Scientist: The target is a PUA domain-containing protein from Sulfolobaceae, possibly just one domain of it: MRSEDLRYLVDVLRYQFGEEVAEVLSKALHESTVWRSPSTERIRNVYLNGKLLLVLRAQDNLFSLTPLSGELLAASLPWPKLRVVVREDVAKFIAEGRDVFCRHVVEVDRSLRGGDEAVAVSETGKLLAVGRMNVSGEEVRSYKRGVALSVRRGYAR

The starting design is an 86-residue minibinder: MLTEREIEELAREVDRAMSRKQLRAMIRIAIAAKRQGELKEFFKAVARHERPLSPEVQEALAEATEEELEAFLYELARRHRLRRRR

Here is the predicted structure of the unmutated complex.
């Protein structure tokens, strides 16, 4: 990866997620390659060892997480940063790609806002899915109905 | 059209809303977006995603013209000494 691209992608991480996430993922970025859209020449995908690590969204130039980046973050970030922690009895369904409902959530990073990228984890911290918050982390536990995290990709093994 | 004073005020309000590291990262991203003709799209996304910004600041960033956003970006970059990193 070119130094200019690495610097840019680290800045996006730092802006979007803050320094802790940026530090964790920047190590992976040093070993990653970028794919550029042929028509726009903009960076769209980031691959680590041939696996999709991150997607740079055309709409807002922010990252979407993948199971690979989600696993790296769930392994390294202080608990419960970036996490939506789900009840163990629904973990299998979340890993299969179902949305996380507010009633499923036993703990959450309260600093998350609606629209933020986040990871769903089991009560033991195992990655289940990646997706986007529908409500803020502060509000999730006060709701009995509705989606807390819209799952984009489950991490079924 | 925003005046010079209004641009300076907007820059100060954005300065207060973000950490220094986060803001410097945002400024570098915005400079890259300007080079690709996407400055307006970038600041519309900033206005939508940066909840610490007041509704007035969010509206100003979302409605600003390309020229106003360039002046705003120039002011932010000047305050943080990032003009040399084009």

Where do they meet?

Colleague: The binder's second helix lies against a target helix bearing Tyr8, Asp11, Val12 and Tyr15. Its third helix and the following loop reach the target's Arg42, Asp60, Leu62 and Arg113. All structures and outcomes here are computed rather than measured, with binding judged from how the predicted complexes score. Each mutant is compared with the parent sequence, the best design so far.

Scientist: The binder's His49, in the third helix, rests against the target's Leu62. What does His49Lys do?

Colleague: It is strongly disfavored by the calculation. No reliable binding arrangement emerges, so there are no new contacts to explain why.

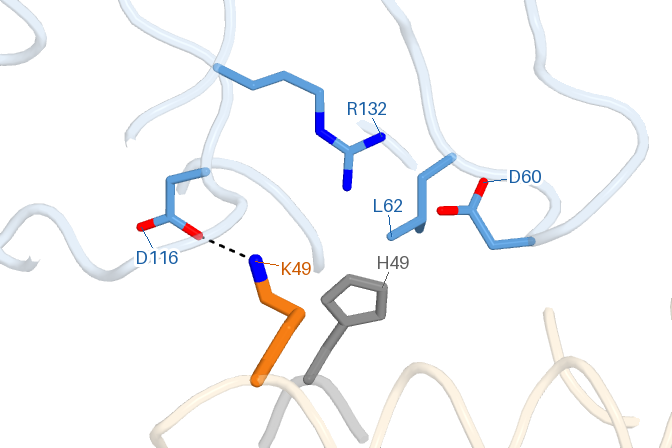
His49Lys near the target's Asp60, Leu62 and Asp116, with the old side chain gray, the new one orange and target residues blue. The close-ups each come from a single predicted structure, whose polar contacts are dashed; the text counts only contacts that most of the models share.

Scientist: What about Glu38Lys with Arg51Lys? Glu38 forms a salt bridge with the target's Arg42, while Arg51 touches its Arg113 and hydrogen-bonds to its Gly114 backbone.

Colleague: That mutant ranks far lower, and its placement is uncertain. Lys38 could repel Arg42, and lysine lacks arginine's broad hydrogen-bonding group, but either mutation could be responsible.

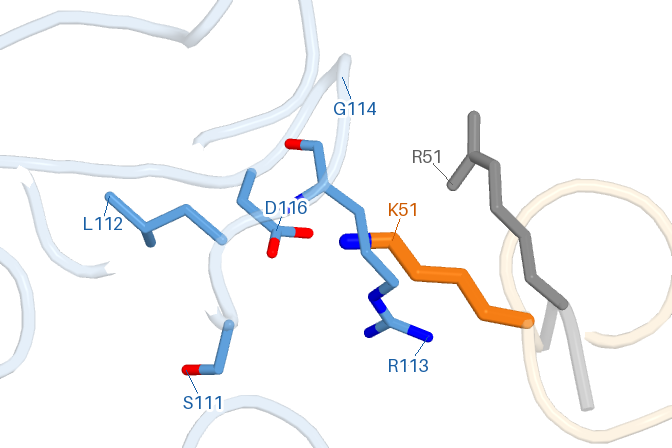
Arg51Lys, overlaid on the parent's pose, near the target's Ser111 to Gly114.

Scientist: Glu41, in the third helix, has no consistent contact with the target. And Glu41Lys?

Colleague: The modelled interface improves, and this becomes the parent sequence. Lys41 hydrogen-bonds to the target's Ala58 backbone and leans on Gln59. Lysine can donate a hydrogen bond where glutamate cannot, and its charge may better suit the nearby Asp60.

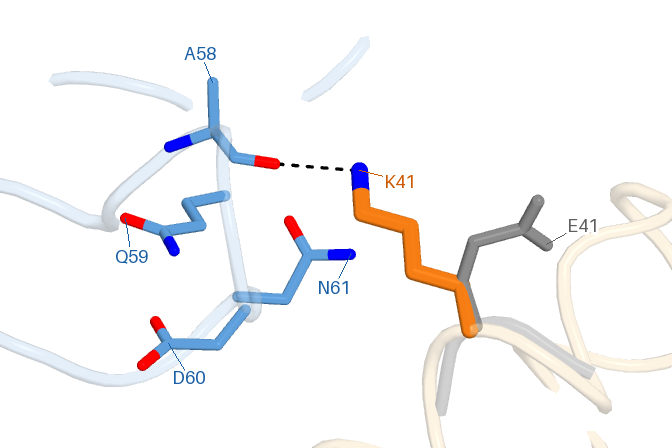
Glu41Lys beside the target's Ala58, Gln59 and Asp60.

Scientist: His49 still touches the target's Leu62. How does His49Lys fare with Lys41 present?

Colleague: The ranking is essentially unchanged, so the parent keeps histidine. Lys49 contacts the target's Gln16 and Leu62 and forms a salt bridge with Asp116, while the binder's Pro52 meets Arg113. Perhaps Lys41 steadies the complex enough to tolerate a mutation that was costly before.

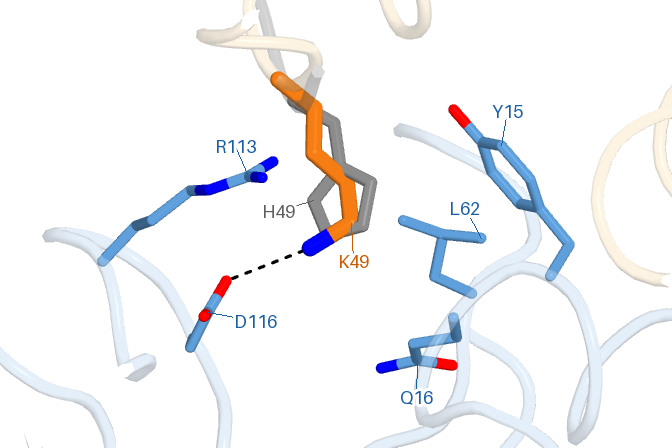
His49Lys among the target's Gln16, Leu62 and Asp116.

Scientist: Glu50, in the loop, touches and hydrogen-bonds to the target's Tyr15, and makes a salt bridge with its Arg113. What happens with Glu50Gly?

Colleague: It ranks higher and is carried forward. Gly50 makes no lasting contact, so the contacts don't explain the gain. Glycine may let the loop bend more comfortably, or avoid the cost of stripping water from a carboxylate.

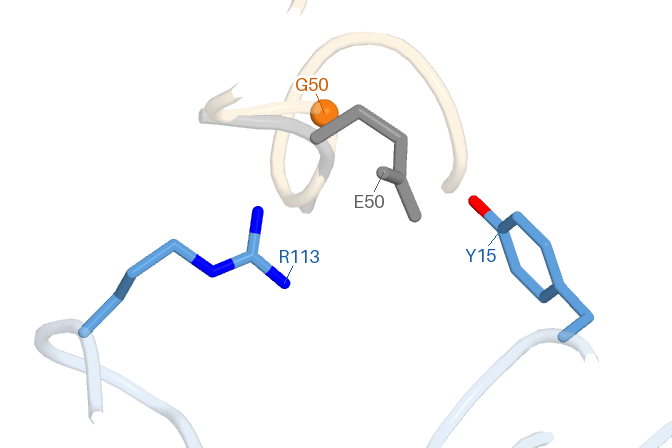
Glu50Gly near the target's Tyr15 and Arg113.

Scientist: Ala45, in the third helix, sits against the target's Asp60. How about Ala45Val?

Colleague: The calculation favors it, and it joins the parent sequence. Val45 keeps Asp60 and also reaches the target's Leu62, though the binder's Lys41 lets go of Gln59. The larger nonpolar side chain probably fills space beside the leucine.

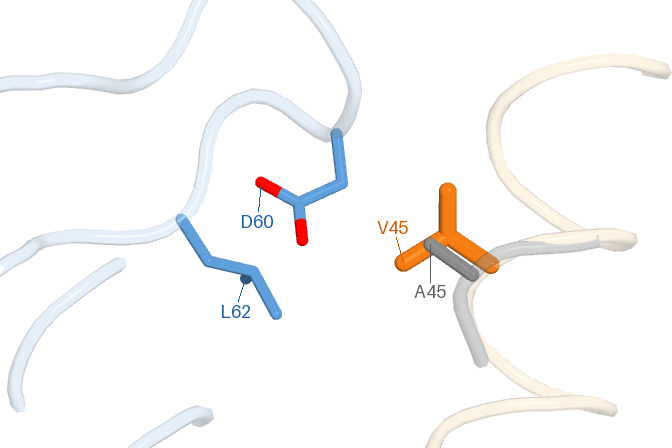
Ala45Val against the target's Asp60 and Leu62.

Scientist: Lys21, in the second helix, lies against the target's Glu19, and His49 against its Leu62. What comes of Lys21Glu with His49Met?

Colleague: The modelled interface improves, and both mutations are kept. Glu21 only grazes Glu19, while Met49 nestles among the target's Tyr15, Leu62 and Arg113. The binder's Arg51 also gains a hydrogen bond to the Leu112 backbone. Flexible, nonpolar methionine plausibly suits that hollow, but neither mutation appears alone, so the credit can't be assigned.

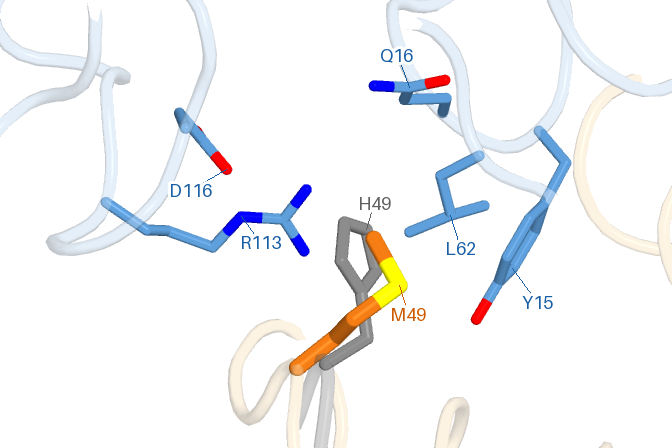
His49Met among the target's Tyr15, Leu62 and Arg113.

Scientist: Ile29, in the second helix, contacts the target's Tyr8, Asp11, Val12 and Tyr15. What does Ile29Asp do?

Colleague: It ranks far lower, and the prediction cannot place the binder with confidence. Aspartate would put a charge into a largely nonpolar patch, next to the similarly charged Asp11, which is the likely problem.

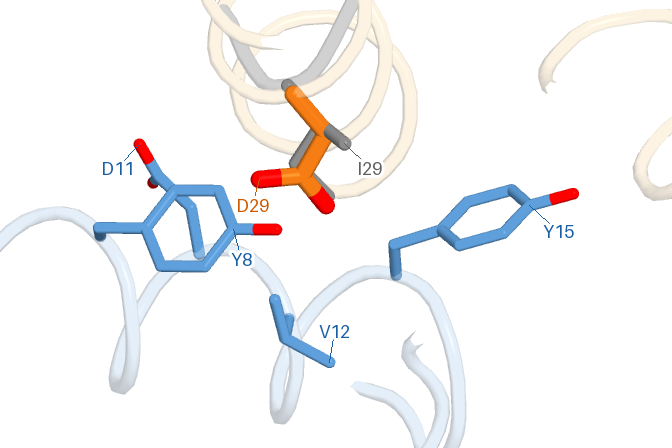
Ile29Asp, overlaid on the parent's pose, facing the target's Tyr8, Asp11, Val12 and Tyr15.

Scientist: Met26, a turn earlier, lies against the target's Tyr15. And Met26Phe?

Colleague: The modelled interface deteriorates sharply. Phe26 still touches Tyr15, but the binder's Met18 and Gln22 lose their contacts with it, including Gln22's hydrogen bond to its backbone. The binder's Arg28 also comes near the target's Arg7, a like charge. The rigid ring seems to displace neighbors that methionine accommodates.

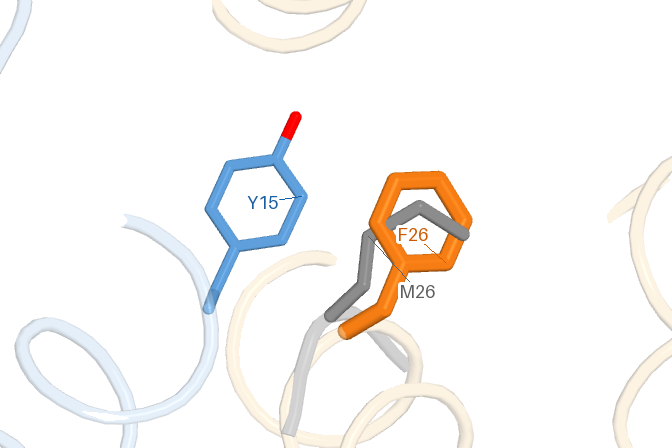
Met26Phe beside the target's Tyr15.

Scientist: Neither Leu10, in the first helix, nor Ala33, in the second, regularly touches the target. What about Leu10Tyr with Ala33Asn?

Colleague: The pair is disfavored. Tyr10 stays clear of the target, while Asn33 hydrogen-bonds to its Tyr8 and Asn61. Other contacts form too, though the binder's Arg51 loses its bond to Leu112. The new bonds may not repay the water they displace, or Tyr10 may disturb the binder's fold; the two effects can't be separated.

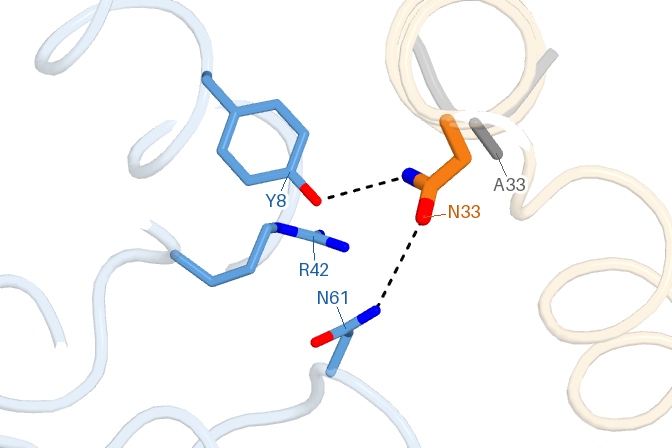
Ala33Asn near the target's Tyr8, Arg42 and Asn61.

Scientist: Suppose Met26Phe comes with Ile29Val. Both original residues touch the target's Tyr15, and Ile29 also meets Tyr8, Asp11 and Val12.

Colleague: That mutant ranks much lower. The shorter Val29 no longer reaches Tyr8, and the binder's Met18 and Gln22 again come away from Tyr15. Phe26 alone is already costly, so this says little about valine, except that it offers no rescue.

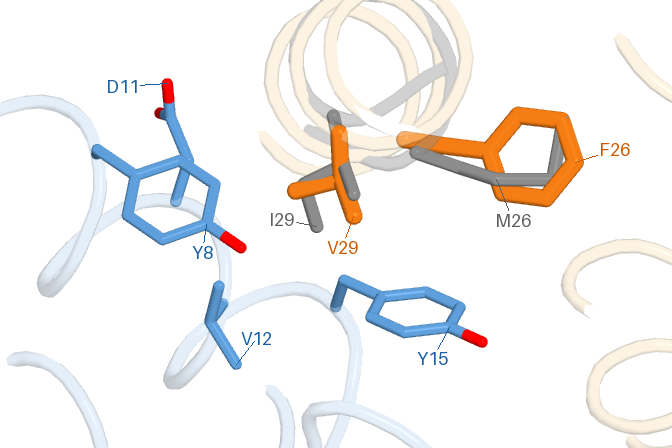
Ile29Val and Met26Phe facing the target's Tyr8, Asp11, Val12 and Tyr15.

Scientist: Gln36, in the second helix, now rests against the target's Arg42. How does Gln36Glu fare?

Colleague: The calculation is about indifferent, and glutamine stays. Glu36 forms a salt bridge with Arg42, but the binder's Glu38 already pairs with that arginine, so another acid may add little.

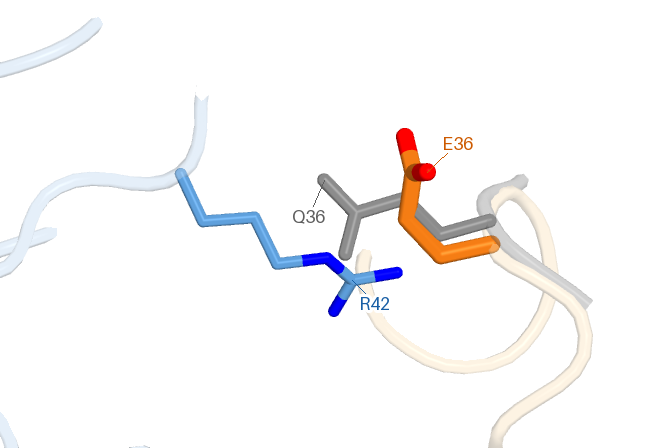
Gln36Glu beside the target's Arg42.

Scientist: Val45 touches the target's Asp60 and Leu62. What happens with Val45Asn?

Colleague: It ranks lower. Asn45 keeps Asp60 but loses Leu62, and the binder's Arg51 loses its bond to Leu112. Alanine also missed Leu62, which suggests that valine's advantage is nonpolar contact with that leucine.

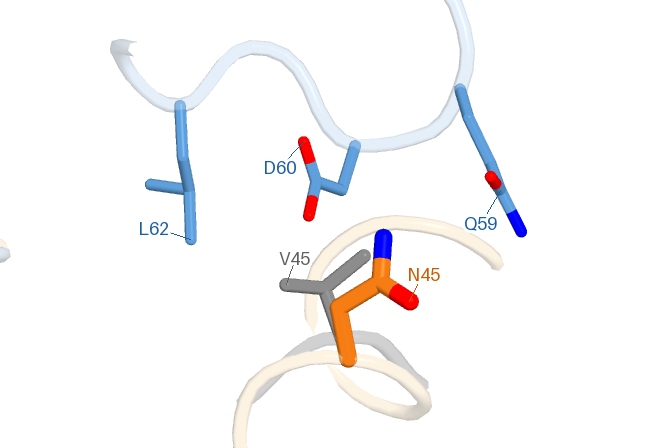
Val45Asn near the target's Gln59, Asp60 and Leu62.

Scientist: And Met26Phe with Ala32Val? Met26 meets the target's Tyr15, and Ala32 its Tyr8.

Colleague: The modelled interface deteriorates, though less than with Met26Phe alone. Both new residues keep those partners, but the binder's Gln22 no longer lies against Tyr15, and its Arg28 crowds the target's Arg7. Val32 may soften the ring's effect, but its value alongside Met26 is unknown.

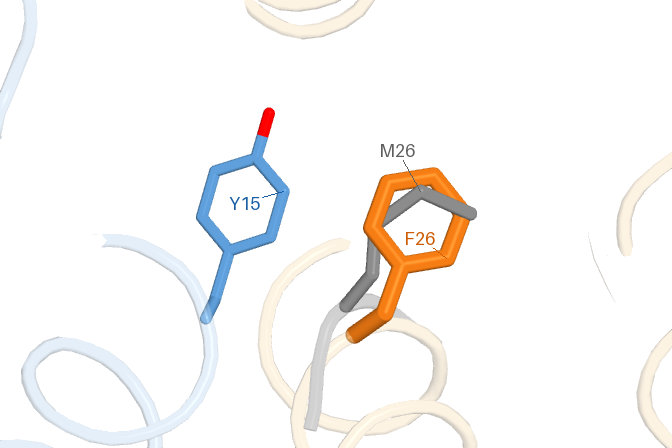
Met26Phe next to the target's Tyr15.

Scientist: Gln22, in the second helix, touches the target's Tyr15 and hydrogen-bonds to its backbone. What about Gln22Arg?

Colleague: It ranks about level with the parent, which is retained. Arg22 preserves both interactions, presumably because it too is a long hydrogen-bond donor. Elsewhere the binder's Glu38 gains a bond to Asn61, while its Met18 and Arg51 lose contacts.

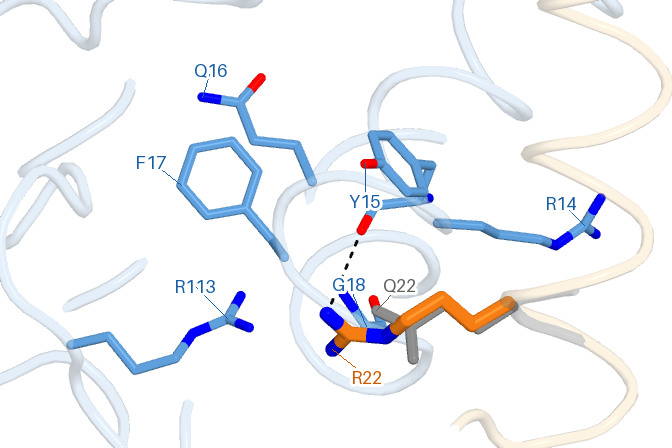
Gln22Arg near the target's Arg14, Tyr15 and Gln16.

Scientist: Glu38, in the third helix, has its salt bridge with the target's Arg42. What does Glu38Asn do?

Colleague: The calculation strongly disfavors it. Asn38 hydrogen-bonds to the target's Ala58 backbone instead, and farther away the binder's Gln22 loses Tyr15. The salt bridge probably helps position the whole binder, which would also fit the earlier result for the mutant containing Glu38Lys.

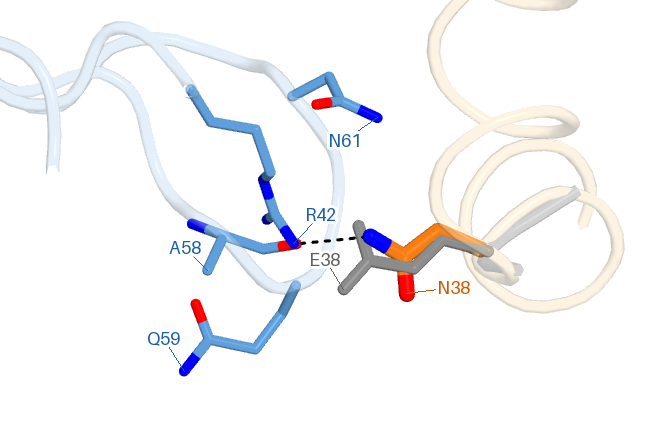
Glu38Asn, with the parent overlaid on the mutant's pose, near the target's Arg42, Ala58 and Asn61.

Scientist: Val46, in the third helix, only brushes the target's Tyr15. And Val46Met?

Colleague: It ranks far lower. Met46 makes no closer contact, while the binder's Met18 loses Tyr15 and its Arg51 loses Leu112 and Arg113. Those losses also occur with Gln22Arg at no clear cost, so they don't explain the drop. The longer side chain might disturb the binder's own packing.

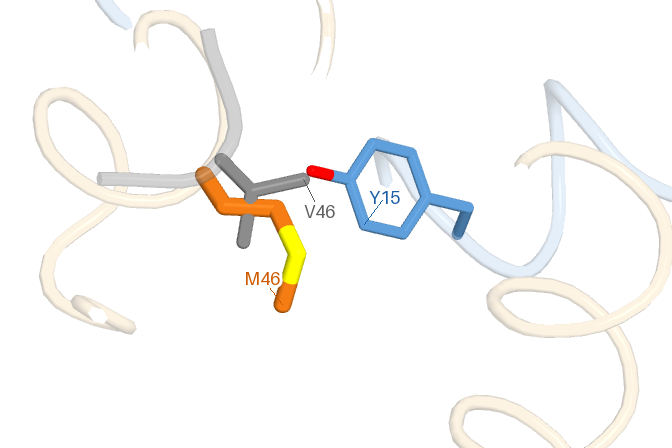
Val46Met near the target's Tyr15.

Scientist: Which design comes out best overall?

Colleague: The one carrying Lys21Glu, Glu41Lys, Ala45Val, His49Met and Glu50Gly. It ranks far above the start, with a confidently predicted interface, although real binding is unknown. Its sequence is: MLTEREIEELAREVDRAMSREQLRAMIRIAIAAKRQGELKKFFKVVARMGRPLSPEVQEALAEATEEELEAFLYELARRHRLRRRR

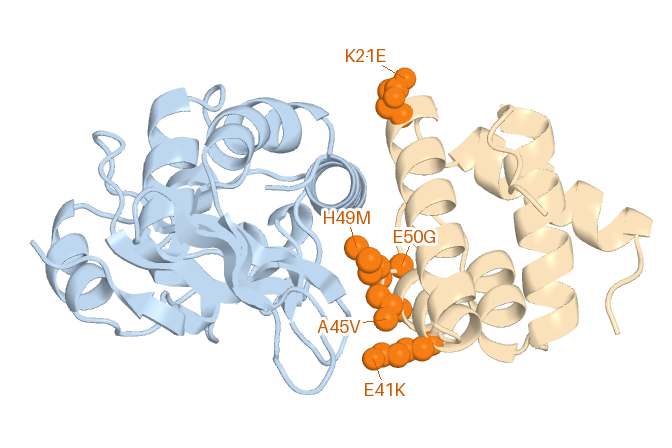
The whole final complex, with the target pale blue, the binder pale orange and the side chains that differ from the start as orange spheres.

Scientist: So what does this target want from a binder?

Colleague: The predictions favor nonpolar side chains fitted around the target's Tyr8, Val12, Tyr15 and Leu62. On the binder, that means isoleucine at 29, flexible methionine at 26 and valine at 45, with methionine at 49 supported only as part of a pair.

Around that core, they favor glutamate at binder position 38 for the target's Arg42, lysine at 41 for its Ala58 backbone, and glycine at 50. Either glutamine or arginine at 22 serves the Tyr15 backbone. The binder's Arg28 pairs with Asp11, and its Arg51 engages Ser111 to Arg113 and Glu138, though neither is changed alone.

The predictions argue against aspartate at 29, phenylalanine at 26, asparagine at 45, methionine at 46 and losing the acid at 38. An added salt bridge or hydrogen bond does not by itself earn a higher rank.